A tryptophan on one of the target's helices marked one end of the binding site, which ran past a group of glutamates to loops bearing a tyrosine, a proline and a second tryptophan. The target was a response regulatory domain-containing protein from Mesorhizobium, and the binder was a 63-residue helical minibinder. All structures and binding outcomes described here were computed, not measured.

Target sequence: MTASRILVVEDEWLVAEEHRAILEEAGFAIAGPVPSVARAKKLIESEVISAAVLDIGLGGETSAALVPLLAQRGIPFVFVSGYTASDIPQDLRHHKMLSKPVWAAALVEAVRNMLGVQPTALARHQDSGTVPTQREAR

Starting binder: SEEEDLRALRELRELYRQVVAALQVAVESGSPAARRYRRLLEEIDEAYGYYMRRVDAYRAARQ

In silico complex, binder last:
């Protein structure tokens, strides 16, 4: 079986690498990371994308511009917002959203939920009771 | 120099990991320090981008 391919749209290098590493360790393939709407559109058109992780702010533009294309293609997505409280556009507040830094378990869970991949019967929501500590230096 | 900037990037990544760990503890304990840690992470991310743009510029100048 081919690993599900997750599009990562993020213009901050450190965050992009962290999200890629987390998702690759969880067994996903990665499209990107890419820093812009234009590059993301090219990947959506050229690759089979199973889900997307979208940083809301992309250095002067917003990843919200991708929402119509993702919806048209039936690609589920989650937004990532900044480290501190920020103005989230009202028309985006109903979407699933994760705040930076995104905990590894929370990112993986969000992606698995989007894909309909069920956690094991014993893994239900232990993430809320345990601090993830699974970081490896690269 | 490029070497100095690459060292700064490695140090910022290590600091980022340390501050993330501290933030996790602060959030779980309800500590007001969590806001300061979130601000610090934002600053680290900005500094990382600054050094990455410098490294990109050095490498582009060699093309």
């Amino acid at each position: 079986m081919t690993a599900s391919r997750i599009l990562v749209v993020e213009d901050e290098w450190l965050v992009a690498e962290e999200h890629r590493a987390i998702l690759e360790e969880a067994g996903f393939a990665i499209a990107g990371p890419v820093p812009s709407v234009a590059r993301a559109k090219k990947l959506i058109e050229s690759e089979v994308i199973s889900a997307a992780v979208l940083d809301i702010g992309l250095g002067g533009e917003t990843s919200a511009a991708l929402v119509p294309l993702l919806a048209q293609r039936g690609i589920p997505f989650v937004f990532v917002s900044g480290y501190t409280a920020s103005d989230i556009p009202q028309d985006l507040r109903h979407h699933k959203m994760l705040s930076k830094p995104v905990w590894a378990a929370a990112l993986v869970e969000a992606v698995r939920n989007m894909l309909g991949v069920q956690p094991t019967a014993l893994a239900r929501h232990q993430d809320s009771g345990t601090v993830p500590t699974q970081r490896e230096a690269r | 120099s490029e070497e100095e900037d690459l060292r700064a990037l490695r140090e910022l990544r290590e600091l980022y990991r340390q501050v993330v760990a501290a933030l996790q503890v602060a959030v779980e304990s309800g500590s007001p320090a969590a806001r300061r840690y979130r601000r610090l992470l934002e600053e680290i991310d900005e500094a990382y981008g600054y050094y990455m743009r410098r490294v990109d510029a050095y490498r582009a100048a060699r093309q």

In the starting model, the binder's first helix paired Arg13 with the target's Glu18, laid Tyr16 against target Leu14, Glu18 and Tyr83, and brought Val20, Leu23 and Gln24 to the target loop carrying Pro101 and Trp103. On the second helix, Arg38, Leu41, Glu42 and Asp45 gathered around target Tyr83, while Tyr48, Met52 and Arg53 met target Trp13. Each mutant was made from the best design so far, the incumbent, and compared with it.

## L41I

L41I was flagged as probably looser than the starting design. Binder Leu41 had rested against target Tyr83 and Pro101, and with isoleucine the binder could not be placed reliably. The two side chains are the same size, so branching next to the backbone may have suited this helical position poorly.

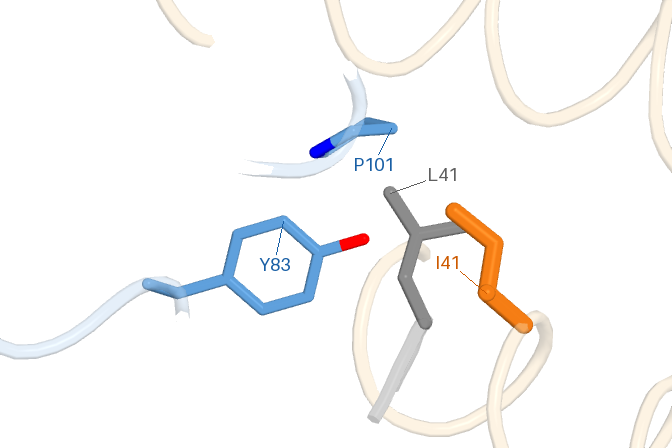
L41I beside target Tyr83 and Pro101, with the old side chain in gray, the new one in orange and target residues in blue. In every panel, a dashed line is a polar contact in that particular model; the discussion ignores those that don't recur across predictions.

## R17V/Q24L/E28Y

The predicted interaction between the target and the R17V/Q24L/E28Y mutant suffered badly. Of these first-helix residues, only Gln24 had held a steady contact, with target Trp103. No dependable complex emerged, and the old contacts did not explain so large a loss.

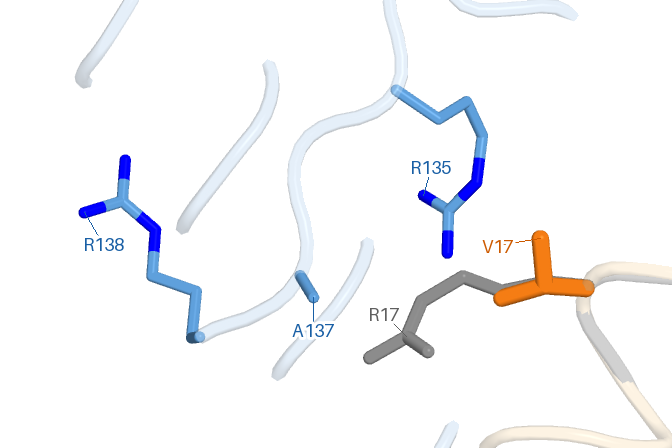
R17V, overlaid on the incumbent's pose, with target Arg135, Ala137 and Arg138.

## R13V/R17S/L41Q

When the binder took on R13V/R17S/L41Q, the result was a large loss of predicted binding. Its position on the target became uncertain. The replacements removed the salt bridge from binder Arg13 to target Glu18 and put a polar amide where Leu41 had met target Tyr83 and Pro101. Either could have hurt, but neither was tested alone.

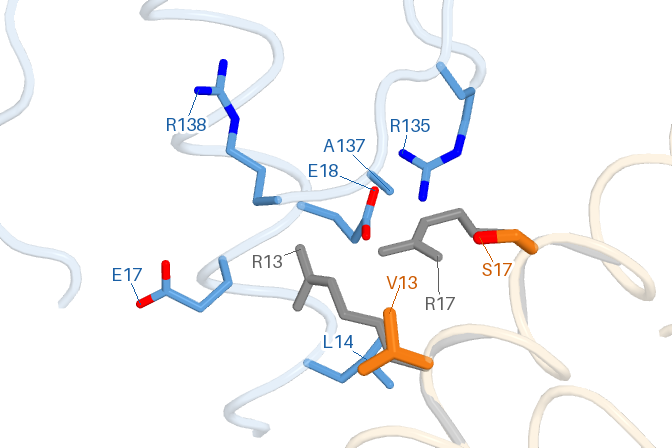
R13V and R17S, overlaid on the incumbent's pose, with target residues including Leu14, Glu17 and Glu18.

## L23H

The replacement was L23H, and the binder's modelled hold on the target became far tighter. Like leucine, histidine at this first-helix position lay against target Pro101 and Trp103, but it added a hydrogen bond to Trp103. Binder Val27 also reached that tryptophan, and binder Arg38 reached the proline. A flat ring able both to pack and to hydrogen-bond seemed to seat the binder better on the loop. This mutant became the incumbent.

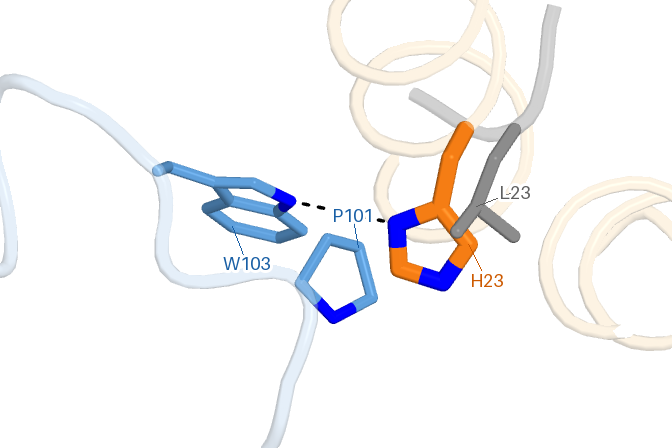
L23H with target Pro101 and Trp103.

## Y16M

Under Y16M, interaction with the target was predicted to be strongly disfavoured. Binder Tyr16 had spanned two parts of the site, touching target Leu14 and Glu18 while hydrogen-bonding to target Tyr83. Methionine offers neither the rigid ring nor the hydroxyl, which may be why no convincing arrangement was found.

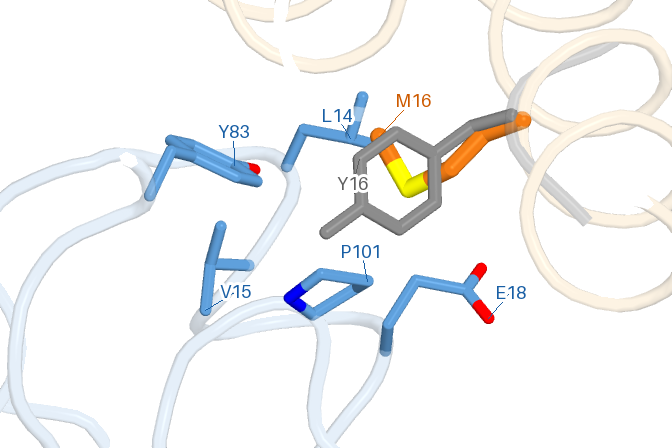
Y16M, overlaid on the incumbent's pose, with target Leu14, Val15, Glu18, Tyr83 and Pro101.

## R17H/H23M/R53K

R17H/H23M/R53K was flagged in the predictions as far looser than the incumbent. By then binder Arg17 had formed a salt bridge with target Glu18, His23 had its hydrogen bond to target Trp103, and Arg53 leaned on target Trp13. The mutant gave no trustworthy complex. Losing both polar links was a plausible cause, though the replacements could not be separated.

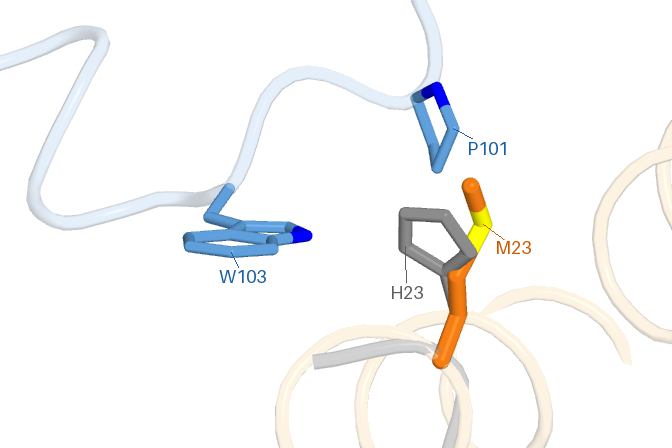
H23M, overlaid on the incumbent's pose, with target Pro101 and Trp103.

## D45V

The computed interaction between the target and the D45V mutant benefited. Asp45, on the binder's second helix, had held a negative charge close to target Glu12. Valine kept the contact with Glu12 and added one with target Val15, so the gain probably came from exchanging repulsion for nonpolar packing. D45V was carried forward alongside L23H.

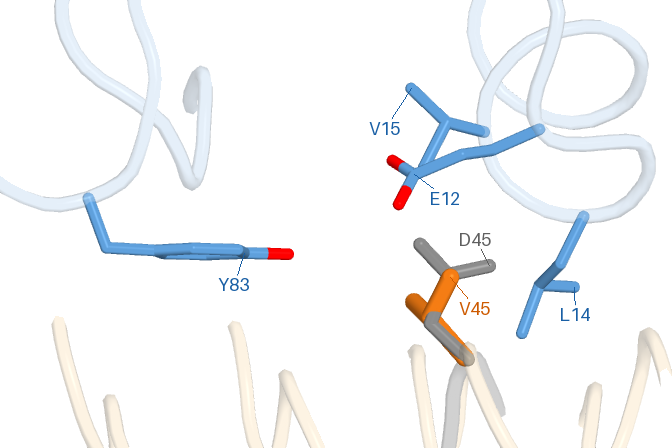
D45V with target Glu12, Leu14, Val15 and Tyr83.

## G49L

Giving the binder G49L brought a large loss of expected binding. Gly49, a turn along the second helix from Val45, had only grazed target Trp13, and with leucine the binder found no clear seat. A bulky, forked hydrocarbon may have fitted badly beside the indole ring, although there was no reliable structure to show it.

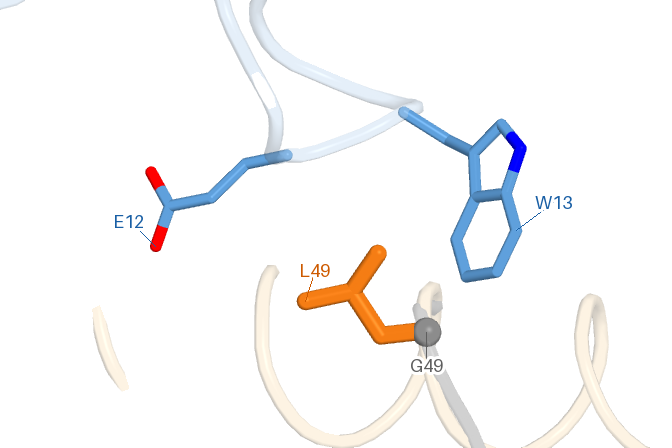
G49L, overlaid on the incumbent's pose, with target Glu12 and Trp13.

## L12Q/L41G/E42Y

With L12Q/L41G/E42Y, the binder's predicted hold was far looser. Binder Leu12 had scarcely reached target Leu14, whereas Leu41 and Glu42 had both lain against target Tyr83. The mutant's placement was unresolved. Glycine could have weakened the second helix and the new tyrosine could have crowded the target loop, but no single replacement could be blamed.

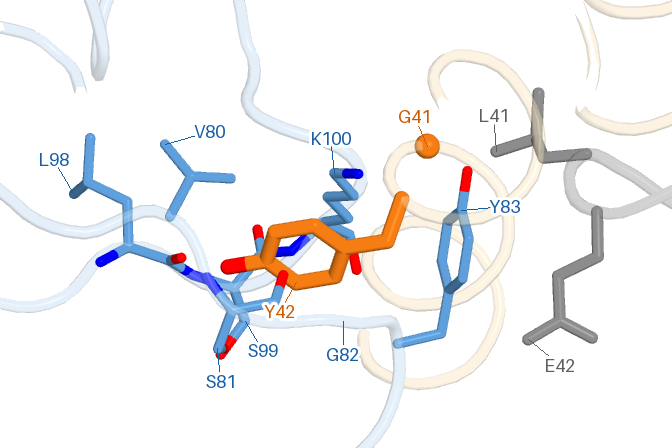
E42Y and L41G, overlaid on the incumbent's pose, with target residues including Gly82, Tyr83 and Lys100.

## H23L/S29R/D56L

Under H23L/S29R/D56L, the modelled interaction was essentially unaffected. Binder Leu23 still met target Pro101 and Trp103 but lacked the hydrogen bond, and binder Val20 took over from Val27 against that tryptophan. Binder Arg29 made no lasting contact, while Leu56 settled on target Trp13, which aspartate had only brushed. A gain at one end of the site may have offset a loss at the other. The incumbent stayed.

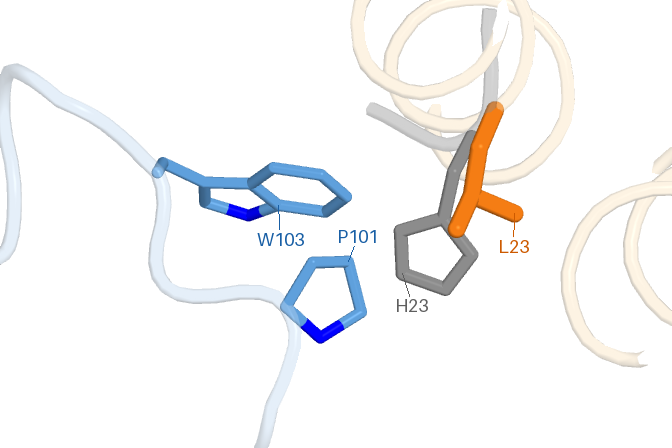
H23L with target Pro101 and Trp103.

## R17M

The prediction flagged R17M as probably looser than the incumbent. Methionine still touched target Glu18 but could not make the salt bridge that binder Arg17 had formed. Binder Arg13 also lost its hydrogen bond to the backbone of target Glu17. This acidic stretch appeared to need a positive charge as well as a long side chain.

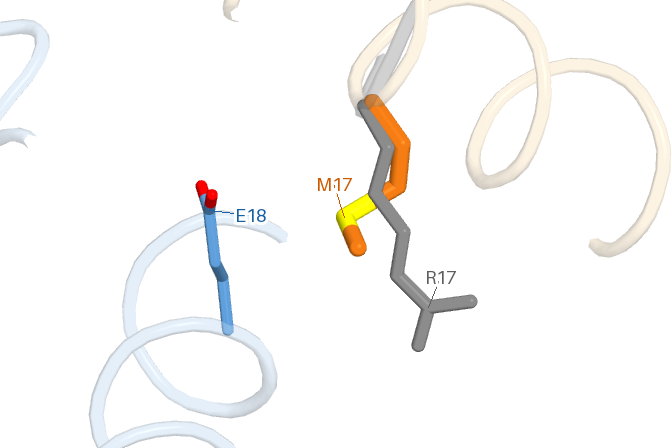
R17M with target Glu18.

## G49D

The predicted interaction between the target and the G49D mutant was about the same. Aspartate made fuller contact with target Trp13 than binder Gly49 had, without evident benefit, and was not adopted at this point. Position 49 therefore had room for a side chain, suggesting that leucine's trouble lay in its greater bulk or nonpolar character.

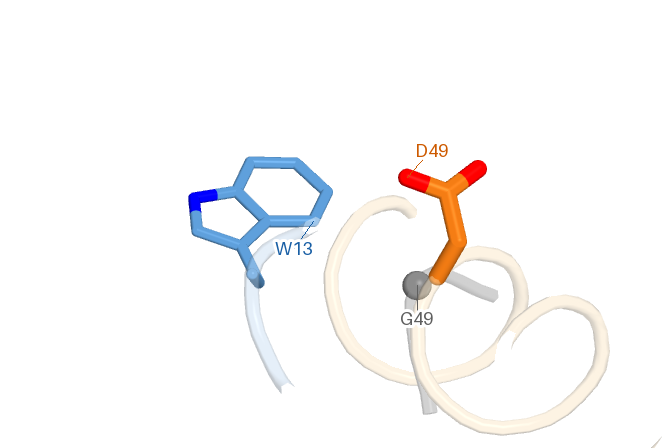
G49D with target Trp13.

## H23L/Q24E/V27E

When the binder took on H23L/Q24E/V27E, computed binding fell sharply. Binder Leu23 and Glu24 still touched target Trp103, and Val20 joined them, but the histidine's hydrogen bond was gone and Glu27 hardly reached the ring that valine had covered. Placing carboxylates around a largely nonpolar surface probably added to the cost.

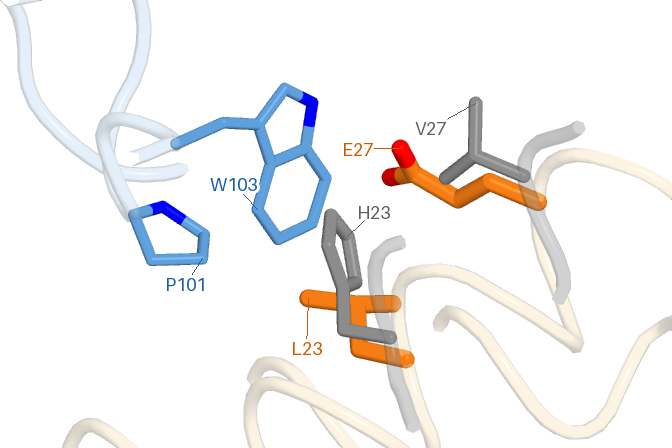
H23L and V27E with target Pro101 and Trp103.

## R17G

The replacement was R17G, and the binder's expected hold was looser. Glycine gave up both the packing and the salt bridge with target Glu18, and binder Arg13 stopped packing against that glutamate too. Together with R17M, this pointed to the arginine's charge as the useful feature.

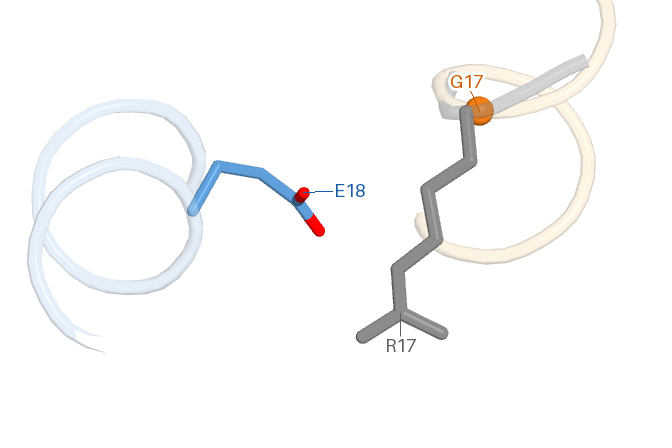
R17G with target Glu18.

## L41A/G49D/D56L

Under L41A/G49D/D56L, interaction with the target was predicted to be favoured. Binder Ala41 kept contact with target Pro101 but not Tyr83, while Asp49 and Leu56 both lay against target Trp13. Contacts shifted on the first helix too: Val20 and Ala21 met target Trp103, while His23 and Val27 left it, at the cost of the hydrogen bond.

G49D alone had been neutral, so the gain may have come from fuller cover of Trp13, a small helix-friendly residue at position 41, or the combination. All three replacements entered the incumbent.

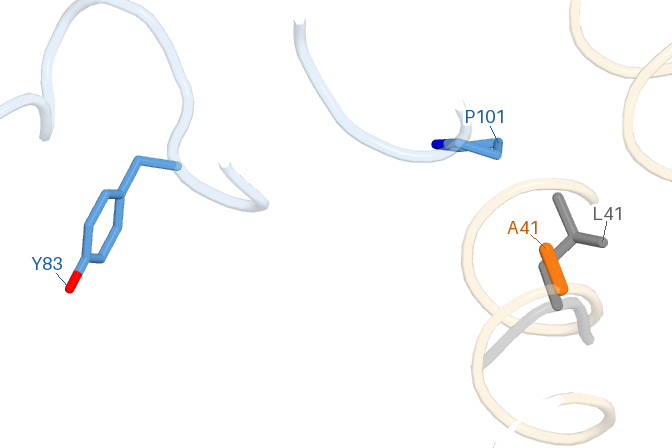
L41A with target Tyr83 and Pro101.

## R53L

R53L was flagged as probably indistinguishable from the incumbent in predicted binding. Leucine rested on target Trp13 as binder Arg53 had, which suggested that the arginine's charge mattered little to this contact. Arg53 was retained.

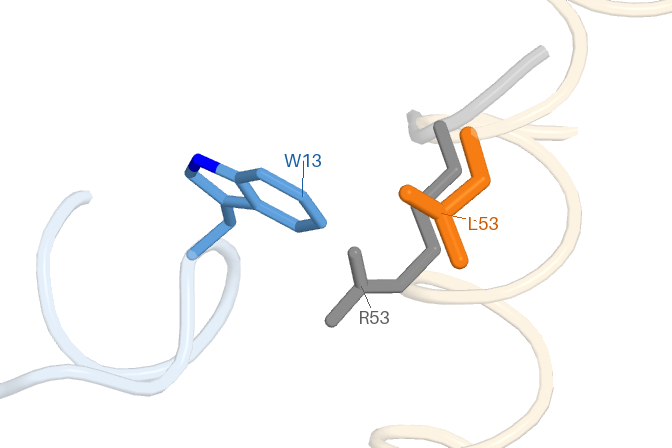
R53L with target Trp13.

## Q24M

The modelled interaction between the target and the Q24M mutant was effectively unchanged. Methionine took glutamine's place against target Trp103. Binder His23 regained its packing and hydrogen bond there, Val27 returned and Ala21 withdrew. The first helix seemed to have comparably good ways of meeting this tryptophan, and the incumbent stood.

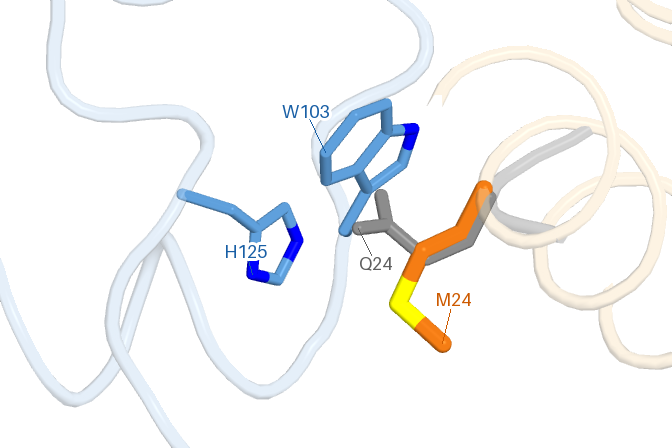
Q24M with target Trp103 and His125, the earlier binder overlaid on the mutant's pose.

## Q24S

Giving the binder Q24S produced no clear change in predicted binding. Serine also touched target Trp103, and the other contacts held. Binder position 24 thus appeared tolerant of quite different uncharged side chains, and Gln24 was kept.

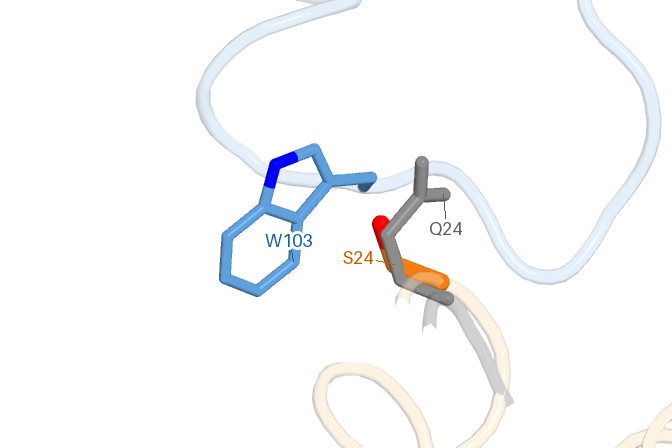
Q24S with target Trp103.

## A21F/R38F/V45K

With A21F/R38F/V45K, the computed hold was neither tighter nor looser. Binder Phe21 stayed on target Trp103, Phe38 touched target Tyr83 as well as Pro101, and Lys45 formed a salt bridge with target Glu12 while trading target Val15 for Leu14. Binder Arg17 gained a salt bridge to target Glu25.

Against this, binder Arg13 lost its hydrogen bond to the target backbone, Val20 left target Trp103 and Ala41 left target Pro101. Gains and losses apparently balanced, and the mutant was not adopted.

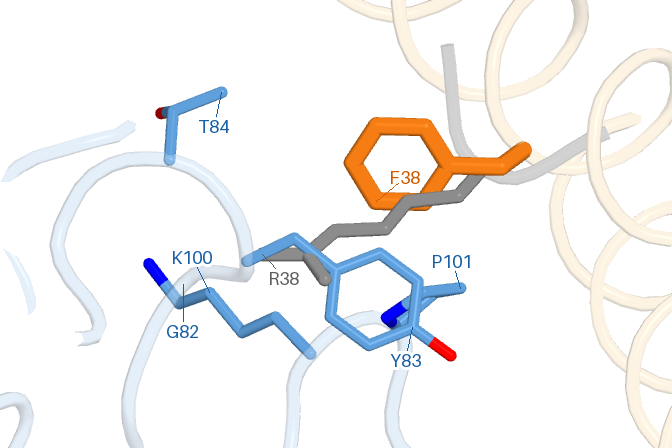
R38F with target Gly82, Tyr83, Thr84, Lys100 and Pro101.

## The resulting design

The best design overall was L23H/L41A/D45V/G49D/D56L, predicted to bind far better than the starting design.

Final binder: SEEEDLRALRELRELYRQVVAAHQVAVESGSPAARRYRRLAEEIVEAYDYYMRRVLAYRAARQ

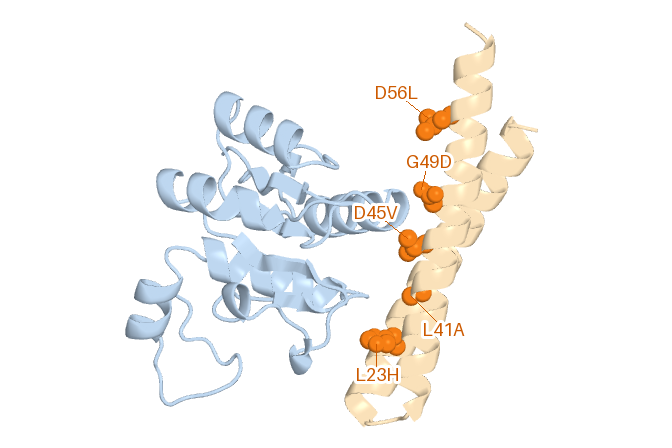
The whole final complex, with the target in pale blue, the binder in pale orange and the side chains that differ from the start as orange spheres.

## What the predictions favoured

Along the target's acidic helix, the predictions favoured binder Arg13 and Arg17 paired with target Glu18, and binder Tyr16 lying across target Leu14 and Glu18. Opposite target Glu12, binder position 45 did better without a negative charge: valine was preferred to aspartate, and lysine was tolerated in combination.

Target Trp13 was best served by a broad cover of binder Tyr48, Asp49, Met52, Arg53 and Leu56, with glycine also acceptable at 49 and leucine at 53. At target Pro101 and Trp103, the interface rested on binder Val20, Ala21, His23, Gln24, Arg38 and Ala41. Histidine was strongly favoured over leucine at 23 when changed alone, although its hydrogen bond was absent from the final model. Position 24 accepted glutamine, methionine or serine.

The single replacements to avoid were methionine at binder position 16, methionine or glycine at 17, isoleucine at 41 and leucine at 49. Evidence from combined replacements also argued, less firmly, against glutamates facing target Trp103 and against glycine or glutamine at binder position 41.